Changing an antibody Fv against a variant SH3 domain-containing protein

The target is a variant SH3 domain-containing protein from Anoxynatronum, or possibly one domain of it: MKYQVIRRHEPDTDNPIRLIKGELVIPGEEATYWKNWTHCTTPGGEKAGWVPAQILKETARGTVVAEDYDAIELTVEAGQILELLKVLNEWGWCRTSEGVDGWVPMENLAPAEA

The starting Fv, numbered sequentially along its heavy (H:) and light (L:) chains, with target residues left unprefixed, is: VH: EVKLLESGPGLVQPSQTLSLTCTVSGFLPRFTLVSWVRQPPGKGLEWIAAIAMAGSEYYNSALKSRLSINRDTSKSQVFLKMNSLQTEDTAIYFCTRIDKMGSRTYWGPGTMVTVSS VL: DIQMTQSPPSLSASLGDKVTITCQASQDISSLLAWYQQKPGKAPRQLIRYASTLSLGTPSRFSGSGSGRDFSFSISNVASEDIASYYCLQFLKGDTFGAGTKLEIK

The predicted pose of the binder on its target:
């Protein structure tokens, strides 16, 4: 489904966490300010970042991610057209016309007219 | 560049209510927190309260009974009220903007509030 | 509420020294800790976020480490411009600042 960027978005970090389904993480406690997000690290400390709480799964080995997850965000300009692929926690996983995928806040988007 | 500016009364008397306004340049996304931090002369920083642009309010538990925080998203403003002022409430009051779950943080220059007879 | 114990309350250093400041949280806060610099008469400036990540514009002579409850902040090659007070901040459960560390140059 096509959406138009109504306000520029720029990522705040250049080292987004990327996790493969089944990968073990160490979840932090529930944070006061950001419900539905959990700040996770990997056991070796190589990766850290915010992960949607909905994709964390408790197992006998500890906490794992239930699906592949990439925290990468897009830099997008007002007026740009994106394809919205899924929505999680008010963020849209979007695709540019160049085939680049990433997160954009849903509040920066509006449905495009056909 | 994000800019924040505090405005307040400067001098107030004990038992009065403090009203502070934080004006933030630009759009305030839903995930952004705006908070208030104070610093008495010669002392450290003390967090007071925060509000998410989605509306959730957070208060320092020691001060909560005297505080209220509100926002006007259309004007990019956040308001703090503190009742029953005492001389110990004399401080510089800063507002801050916290984006992206703490990845970016911006501070205003602060406004001095003196509580004196 | 989470308490933050910051040490030392003050430091005196010579130019070129390495100094280290510590913060201990009363509970596990993962890496949700930031370090702030405040020069006299100025608003605080965030130097480090998520315990060890340099914020934009922070010189590389500043560093942070730690996770869980024990955190360290270091300045290598201390310069006169580093005269300031330094604060840690936990942001897992509300916000709590450490009491601060005043750095002076001899």
């Amino acid at each position: 489904m096509k959406y138009q960027v109504i306000r520029r978005h720029e990522p705040d970090t250049d080292n987004p966490i990327r996790l493969i389904k089944g990968e073990l993480v160490i979840p932090g406690e529930e944070a006061t300010y950001w419900k539905n997000w959990t700040h996770c690290t990997t056991p070796g400390g190589e990766k850290a970042g915010w992960v949607p709480a909905q994709i964390l799964k408790e197992t006998a080995r500890g906490t794992v991610v239930a699906e592949d997850y990439d925290a990468i965000e897009l830099t997008v300009e007002a007026g740009q057209i994106l394809e919205l692929l899924k929505v999680l926690n008010e963020w849209g996983w979007c695709r540019t016309s160049e085939g680049v995928d990433g997160w954009v806040p849903m509040e920066n988007l509006a449905p495009a007219e056909a | 560049e994000v800019k924040l500016l505090e405005s307040g009364p400067g001098l107030v008397q004990p038992s009065q209510t403090l009203s502070l306004t934080c004006t933030v340049s630009g759009f305030l996304p839903r995930f952004t927190l705006v908070s208030w931090v104070r610093q008495p002369p010669g002392k450290g920083l003390e967090w007071i309260a925060a509000i998410a642009m989605a509306g959730s309010e957070y208060y320092n538990s020691a001060l909560k009974s005297r505080l209220s925080i509100n926002r006007d998203t259309s004007k990019s403003q956040v308001f703090l009220k503190m009742n029953s002022l005492q001389t110990e409430d004399t401080a510089i009051y800063f507002c801050t903007r916290i984006d992206k779950m703490g990845s970016r943080t911006y501070w205003g220059p602060g406004t001095m509030v003196t509580v004196s007879s | 509420d989470i308490q933050m114990t910051q040490s030392p309350p003050s430091l005196s250093a010579s130019l070129g020294d390495k100094v280290t400041i510590t913060c201990q949280a009363s509970q596990d806060i993962s890496s949700l800790l930031a370090w702030y610099q405040q020069k006299p008469g100025k608003a605080p400036r965030q130097l480090i976020r998520y315990a060890s990540t340099l914020s934009l514009g922070t010189p590389s002579r500043f560093s942070g480490s730690g996770s869980g409850r024990d955190f360290s902040f270091s300045i290598s090659n201390v310069a006169s411009e580093d005269i300031a007070s330094y604060y840690c901040l936990q942001f897992l459960k509300g916000d709590t600042f450490g009491a601060g560390t005043k750095l002076e140059i001899k």

All structures and binding effects below, however believable, are computed and have not been measured.

Problem: What does H:Gly102Ala/L:Phe91Leu/L:Gly94Ser do to the starting design, our first template?

Solution: It brings a large predicted loss. In the template, L:Phe91 rests on Trp34, H:Gly102 grazes it, and the L:Gly94 backbone hydrogen-bonds to Thr32. The variant cannot be placed reliably; perhaps these loops need glycine's small size or flexibility.

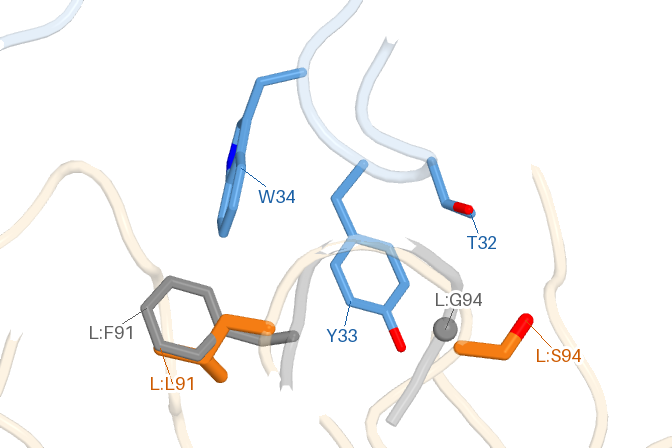
L:Gly94Ser/L:Phe91Leu on the earlier pose, with old side chains gray, new ones orange, and target Thr32, Tyr33 and Trp34 blue. Only one of the repeated predictions is pictured each time, with dashes for its possible hydrogen bonds; only those that persist from model to model count as bonds in the text.

Problem: How does H:Pro29Gly/H:Arg30Ile/L:Ser30Asn fare?

Solution: It scores above the template and replaces it. H:Ile30 trades arginine's salt bridge with Glu90 for packing and keeps the backbone hydrogen bond to Glu107, while H:Gly29 stays peripheral. Where serine only brushed the target, L:Asn30 lies against Gly28 and hydrogen-bonds to His39, which may outweigh the lost charge pair.

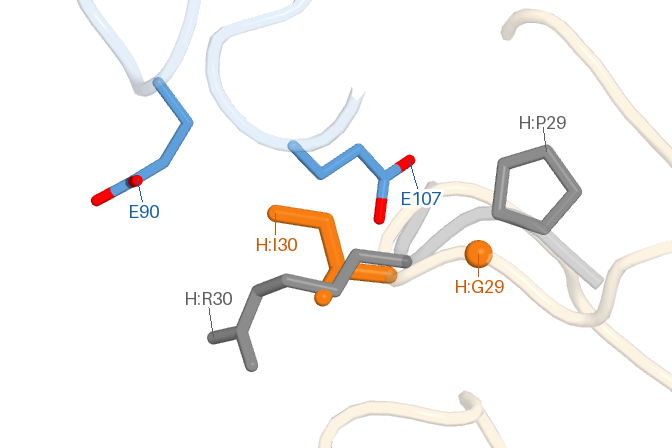
H:Arg30Ile/H:Pro29Gly beside Glu90 and Glu107.

Problem: What follows from H:Leu33Tyr/H:Arg104Pro/L:Phe91Met?

Solution: The design ranks far worse. H:Tyr33 still meets the target's Tyr33, but proline abandons Asp12 and methionine leaves Trp34. The binder shifts, and H:Ile30 loses its packing on Glu90 and its bond to Glu107.

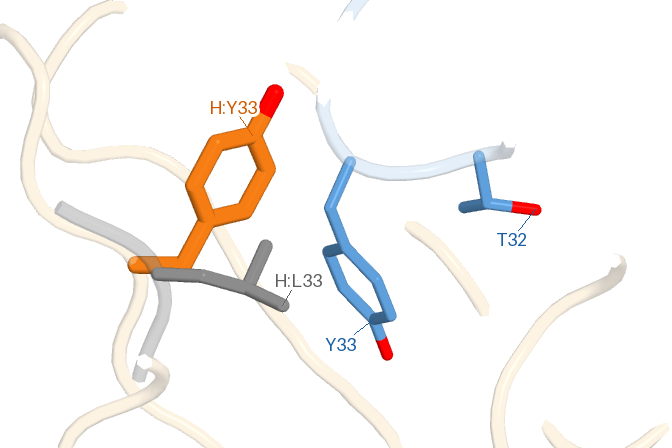
H:Leu33Tyr near Thr32 and Tyr33, with the old binder overlaid on the new pose.

Problem: Where does H:Ala54Arg/L:Ser31Gly land?

Solution: It comes out ahead in the prediction and becomes the template. Alanine had no lasting contact, whereas the long, positive H:Arg54 forms a salt bridge from CDR-H2 to Glu90. That plausibly more than repays losing the hydrogen bond from L:Ser31 to His39.

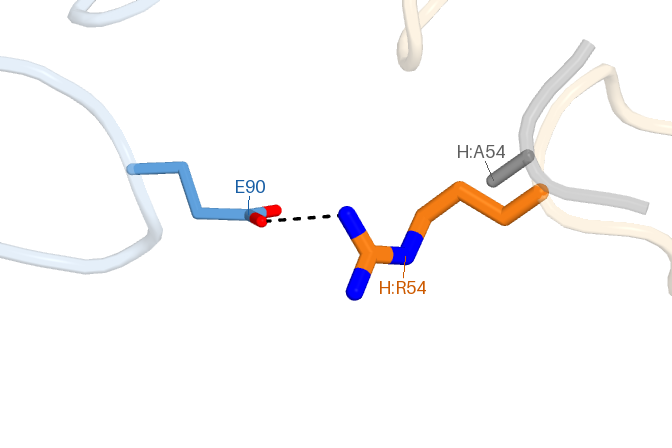
H:Ala54Arg beside Glu90.

Problem: What about H:Gly102Ser/L:Gly94Asp/L:Asp95Tyr?

Solution: This step scores far below the template. L:Gly94 and L:Asp95 had tied CDR-L3 to Thr32 and Tyr33 through hydrogen bonds. Bigger side chains may disturb that close fit, but there is no dependable model of the variant to show it.

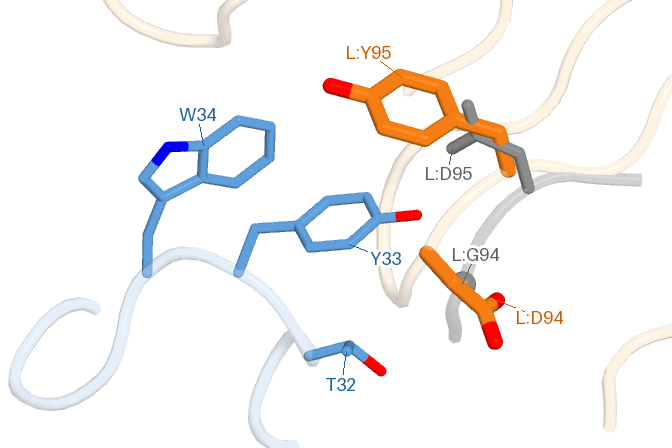
L:Asp95Tyr/L:Gly94Asp on the earlier pose, near Thr32, Tyr33 and Trp34.

Problem: How does H:Ile30Tyr/H:Leu33Ile/L:Asn30Lys compare?

Solution: It falls far behind in the prediction. The heavy-chain changes preserve most of their contacts, but L:Lys30 loses asparagine's hydrogen bonding to His39 and merely skims Gly28 and Glu29. L:Gln27 also releases Glu29, suggesting trouble mainly on the light-chain side.

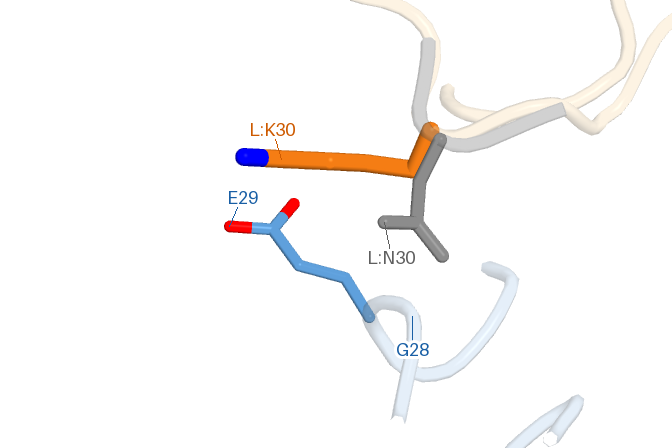
L:Asn30Lys near Gly28 and Glu29, with the old binder overlaid on the new pose.

Problem: What happens with H:Gly29Pro/H:Ile30Arg/L:Asn30Ser, which restores the starting residues there?

Solution: The predicted loss is large. H:Arg30 regains its salt bridge to Glu90, possibly of little value now that H:Arg54 supplies one. L:Ser30 keeps the backbone bond to His39 but lacks asparagine's additional hydrogen bond and its fit against Gly28.

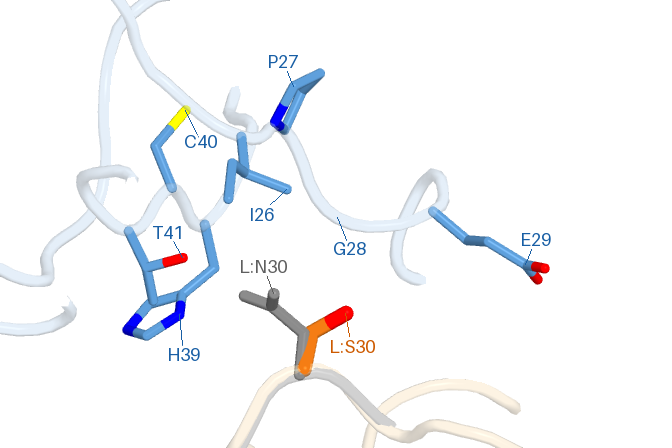
L:Asn30Ser among Gly28, Glu29, His39 and Thr41.

Problem: How does H:Phe27Leu/H:Ala50Pro/L:Asn30Asp/L:Asp95Ala rank?

Solution: Far worse than the template. The step replaces the ring lying on Arg7 and Glu107, the asparagine bonded to His39 and the aspartate holding Tyr33, and it puts proline in CDR-H2. Without a trustworthy pose, the cause remains open.

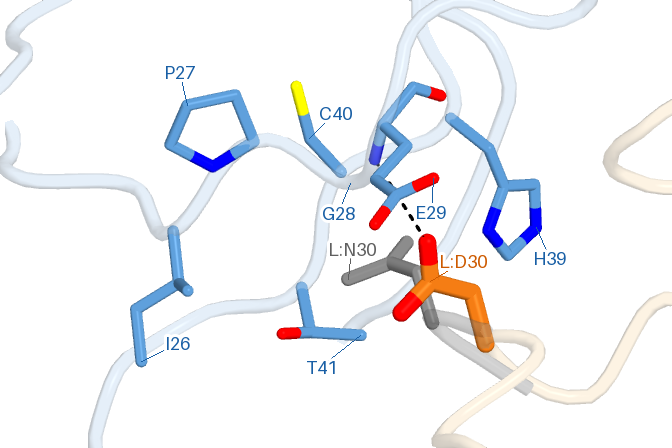
L:Asn30Asp among Gly28, Glu29 and His39.

Problem: What comes of H:Gly29Lys/H:Ile30Val/H:Tyr58Val/L:Phe91Leu?

Solution: It scores far below the template. Side chains shrink at Glu90 and Glu107 (H:Ile30), Thr32 and Tyr33 (H:Tyr58), and Trp34 (L:Phe91). Thinner packing is a reasonable guess, though the variant's placement is too uncertain to confirm it.

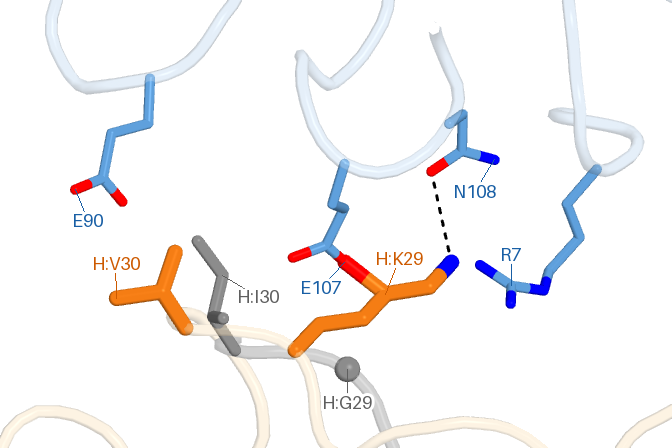
H:Gly29Lys/H:Ile30Val near Arg7, Glu90 and Glu107.

Problem: What is the effect of H:Phe27Thr/H:Arg54Lys/H:Met101Trp?

Solution: The prediction is about level, so the template stays. H:Thr27 retains Arg7 but not Glu107, and H:Lys54 preserves the Glu90 salt bridge. Like methionine, H:Trp101 sits against Trp34, Trp37 and Trp50, so this aromatic patch seems to have room for a larger hydrophobic group.

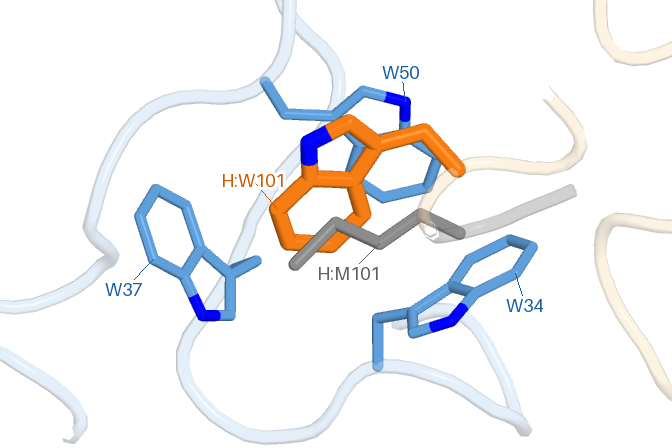
H:Met101Trp with Trp34, Trp37 and Trp50.

Problem: How does H:Ile30Asn/H:Leu33Ile/L:Lys93Asn do?

Solution: It comes out far behind in the prediction. H:Asn30 hydrogen-bonds to Glu90 in place of isoleucine's packing, and H:Ile33 touches Trp34 as well as Tyr33. L:Asn93 settles on Thr32, giving up lysine's salt bridge to Glu29 and bond to the Glu30 backbone. The new contacts apparently cannot compensate.

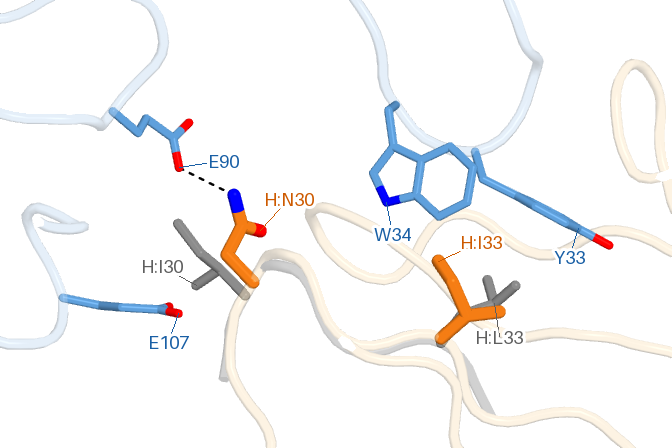
H:Ile30Asn/H:Leu33Ile with Tyr33, Trp34, Glu90 and Glu107.

Problem: And H:Phe27Asp/H:Tyr58Thr?

Solution: This pair ranks worse. H:Asp27 makes a salt bridge with Arg7 but loses phenylalanine's packing, while H:Thr58 reaches Thr32 and no longer Tyr33. A charge pair, which costs desolvation, may be a poor exchange for aromatic surface.

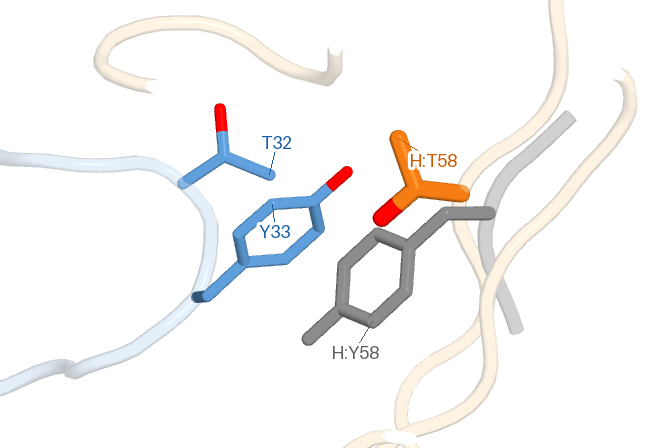
H:Tyr58Thr beside Thr32 and Tyr33.

Problem: What does H:Asp99Glu/H:Lys100Phe/H:Met101Leu/H:Thr105Val do in CDR-H3?

Solution: It yields a predicted gain and is the new template. Lysine had touched Asp12 and the Glu10 backbone; H:Phe100 instead nestles against Trp34, Trp37 and Trp91. H:Leu101 keeps methionine's tryptophan contacts, H:Glu99 only grazes Trp34, and H:Val105 stays clear. Covering the tryptophans with a nonpolar ring is the likeliest explanation, though that change is not tested alone.

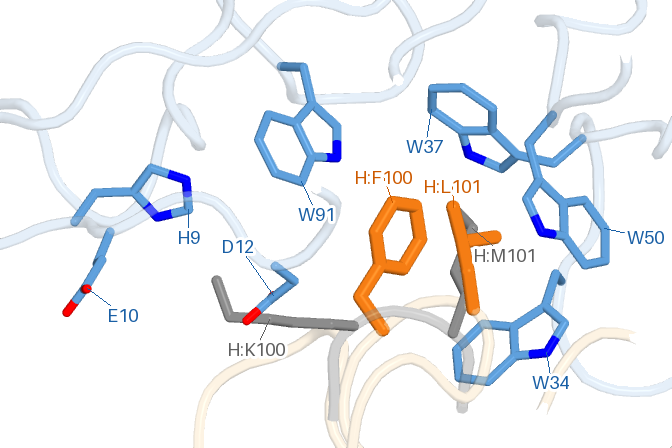
H:Lys100Phe/H:Met101Leu with Glu10, Asp12, Trp34, Trp37, Trp50 and Trp91.

Problem: Where does H:Phe27Ala/L:Gln27Asn/L:Asn30Leu/L:Tyr50Val stand?

Solution: It scores far below the template. H:Ala27 hardly reaches Arg7, and the shorter L:Asn27 lets go of Glu29. The nonpolar L:Leu30 and L:Val50 still touch the target but forfeit the hydrogen bonds to His39 and Trp50 respectively, suggesting that packing alone is insufficient here.

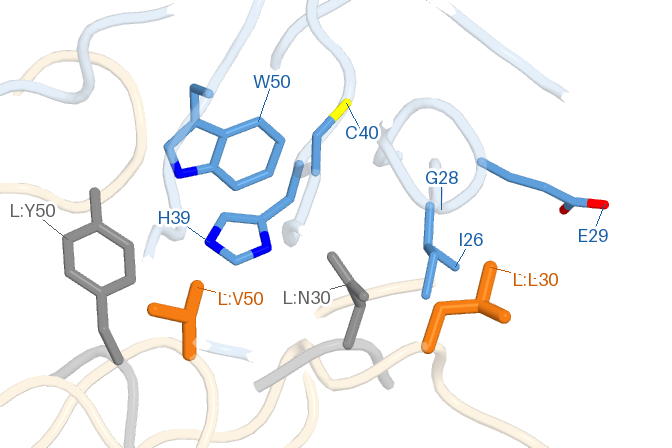
L:Asn30Leu/L:Tyr50Val with Gly28, Glu29, His39 and Trp50.

Problem: What results from H:Leu101Ile/H:Arg104Asn/L:Tyr50Lys?

Solution: A large predicted loss. H:Ile101, branching nearer its backbone, misses Trp37; H:Asn104 drops the Asp12 salt bridge; and L:Lys50 leaves Trp50. L:Arg49 pairs with Asp12 instead, seemingly without making up the difference.

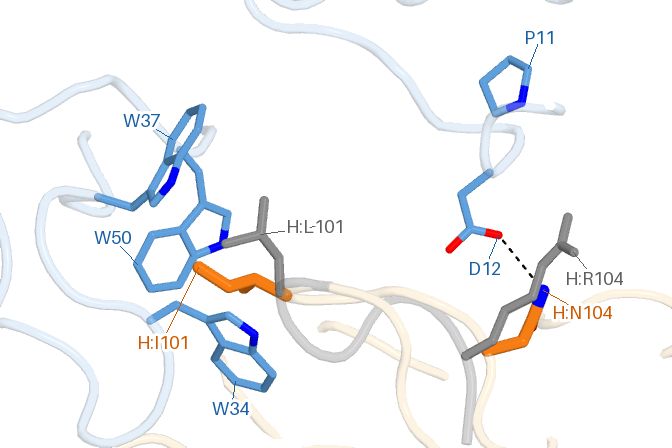
H:Leu101Ile/H:Arg104Asn with Asp12, Trp34, Trp37 and Trp50.

Problem: How does H:Phe27Trp/H:Arg54Lys/H:Tyr58Lys turn out?

Solution: It ranks far worse. Each new residue keeps its predecessor's partners, so local contacts do not explain the result. Farther away, L:Gln27 and L:Asn30 lose their hydrogen bonds to Glu29 and His39, which may contribute.

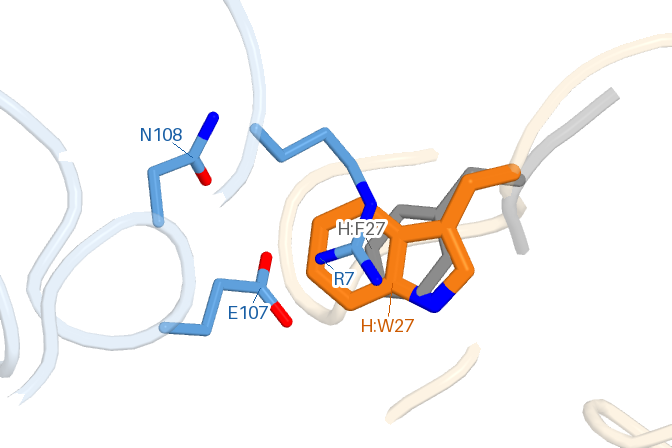
H:Phe27Trp beside Arg7, Glu107 and Asn108.

Problem: What happens with H:Phe27Lys/H:Phe100Tyr/H:Leu101Tyr/L:Gln27Arg?

Solution: The prediction puts it far behind. H:Lys27 brings positive charge close to Arg7, and H:Tyr100 keeps Trp91 but exchanges Trp34 and Trp37 for His9. These costs probably exceed the benefit of H:Tyr101 hydrogen-bonding to Trp37 and Trp91 and L:Arg27 pairing with Glu29.

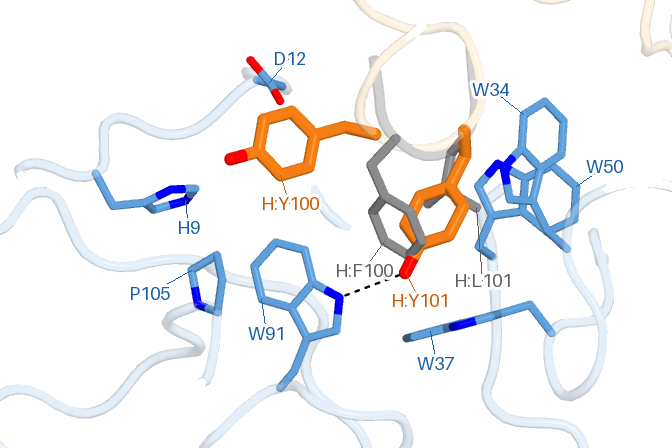
H:Leu101Tyr/H:Phe100Tyr with His9, Trp34, Trp37, Trp50 and Trp91.

The best design combines H:Pro29Gly/H:Arg30Ile/L:Ser30Asn, H:Ala54Arg/L:Ser31Gly and H:Asp99Glu/H:Lys100Phe/H:Met101Leu/H:Thr105Val, and ranks far better than the start in the prediction: VH: EVKLLESGPGLVQPSQTLSLTCTVSGFLGIFTLVSWVRQPPGKGLEWIAAIAMRGSEYYNSALKSRLSINRDTSKSQVFLKMNSLQTEDTAIYFCTRIEFLGSRVYWGPGTMVTVSS VL: DIQMTQSPPSLSASLGDKVTITCQASQDINGLLAWYQQKPGKAPRQLIRYASTLSLGTPSRFSGSGSGRDFSFSISNVASEDIASYYCLQFLKGDTFGAGTKLEIK

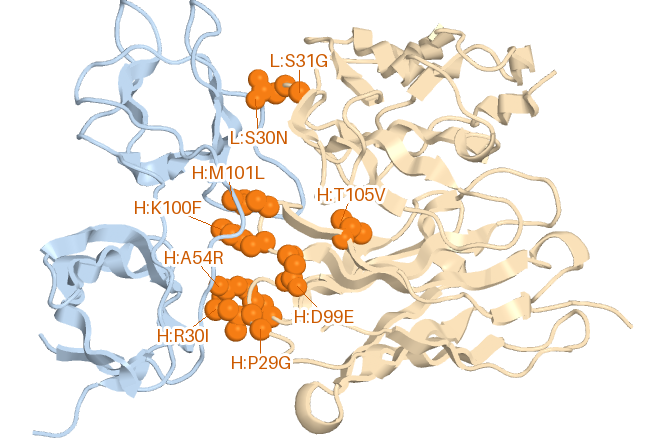
The whole final complex, with the target pale blue, the binder pale orange and side chains that differ from the start as orange spheres.

Because every step bundles changes, preferences at single positions are inferences. The predictions favor hydrophobic side chains, H:Phe100 and H:Leu101, on the patch of Trp34, Trp37, Trp50 and Trp91. Further packing comes from H:Phe27 at Arg7, H:Ile30 and H:Phe31 around Glu90, and H:Leu33 and H:Tyr58 at Tyr33.

They also favor positive partners for the target's acids: H:Arg54 for Glu90, H:Arg104 for Asp12 and L:Lys93 for Glu29. The light chain supplies hydrogen bonds, from the amides L:Gln27 and L:Asn30 to Glu29 and His39, from L:Tyr50 to Trp50, and from CDR-L3 to Thr32 and Tyr33. The predictions argue against replacing L:Asn30, enlarging H:Gly102 and L:Gly94 together, stripping the rings from H:Tyr58 or L:Tyr50, and setting a positive charge beside Arg7.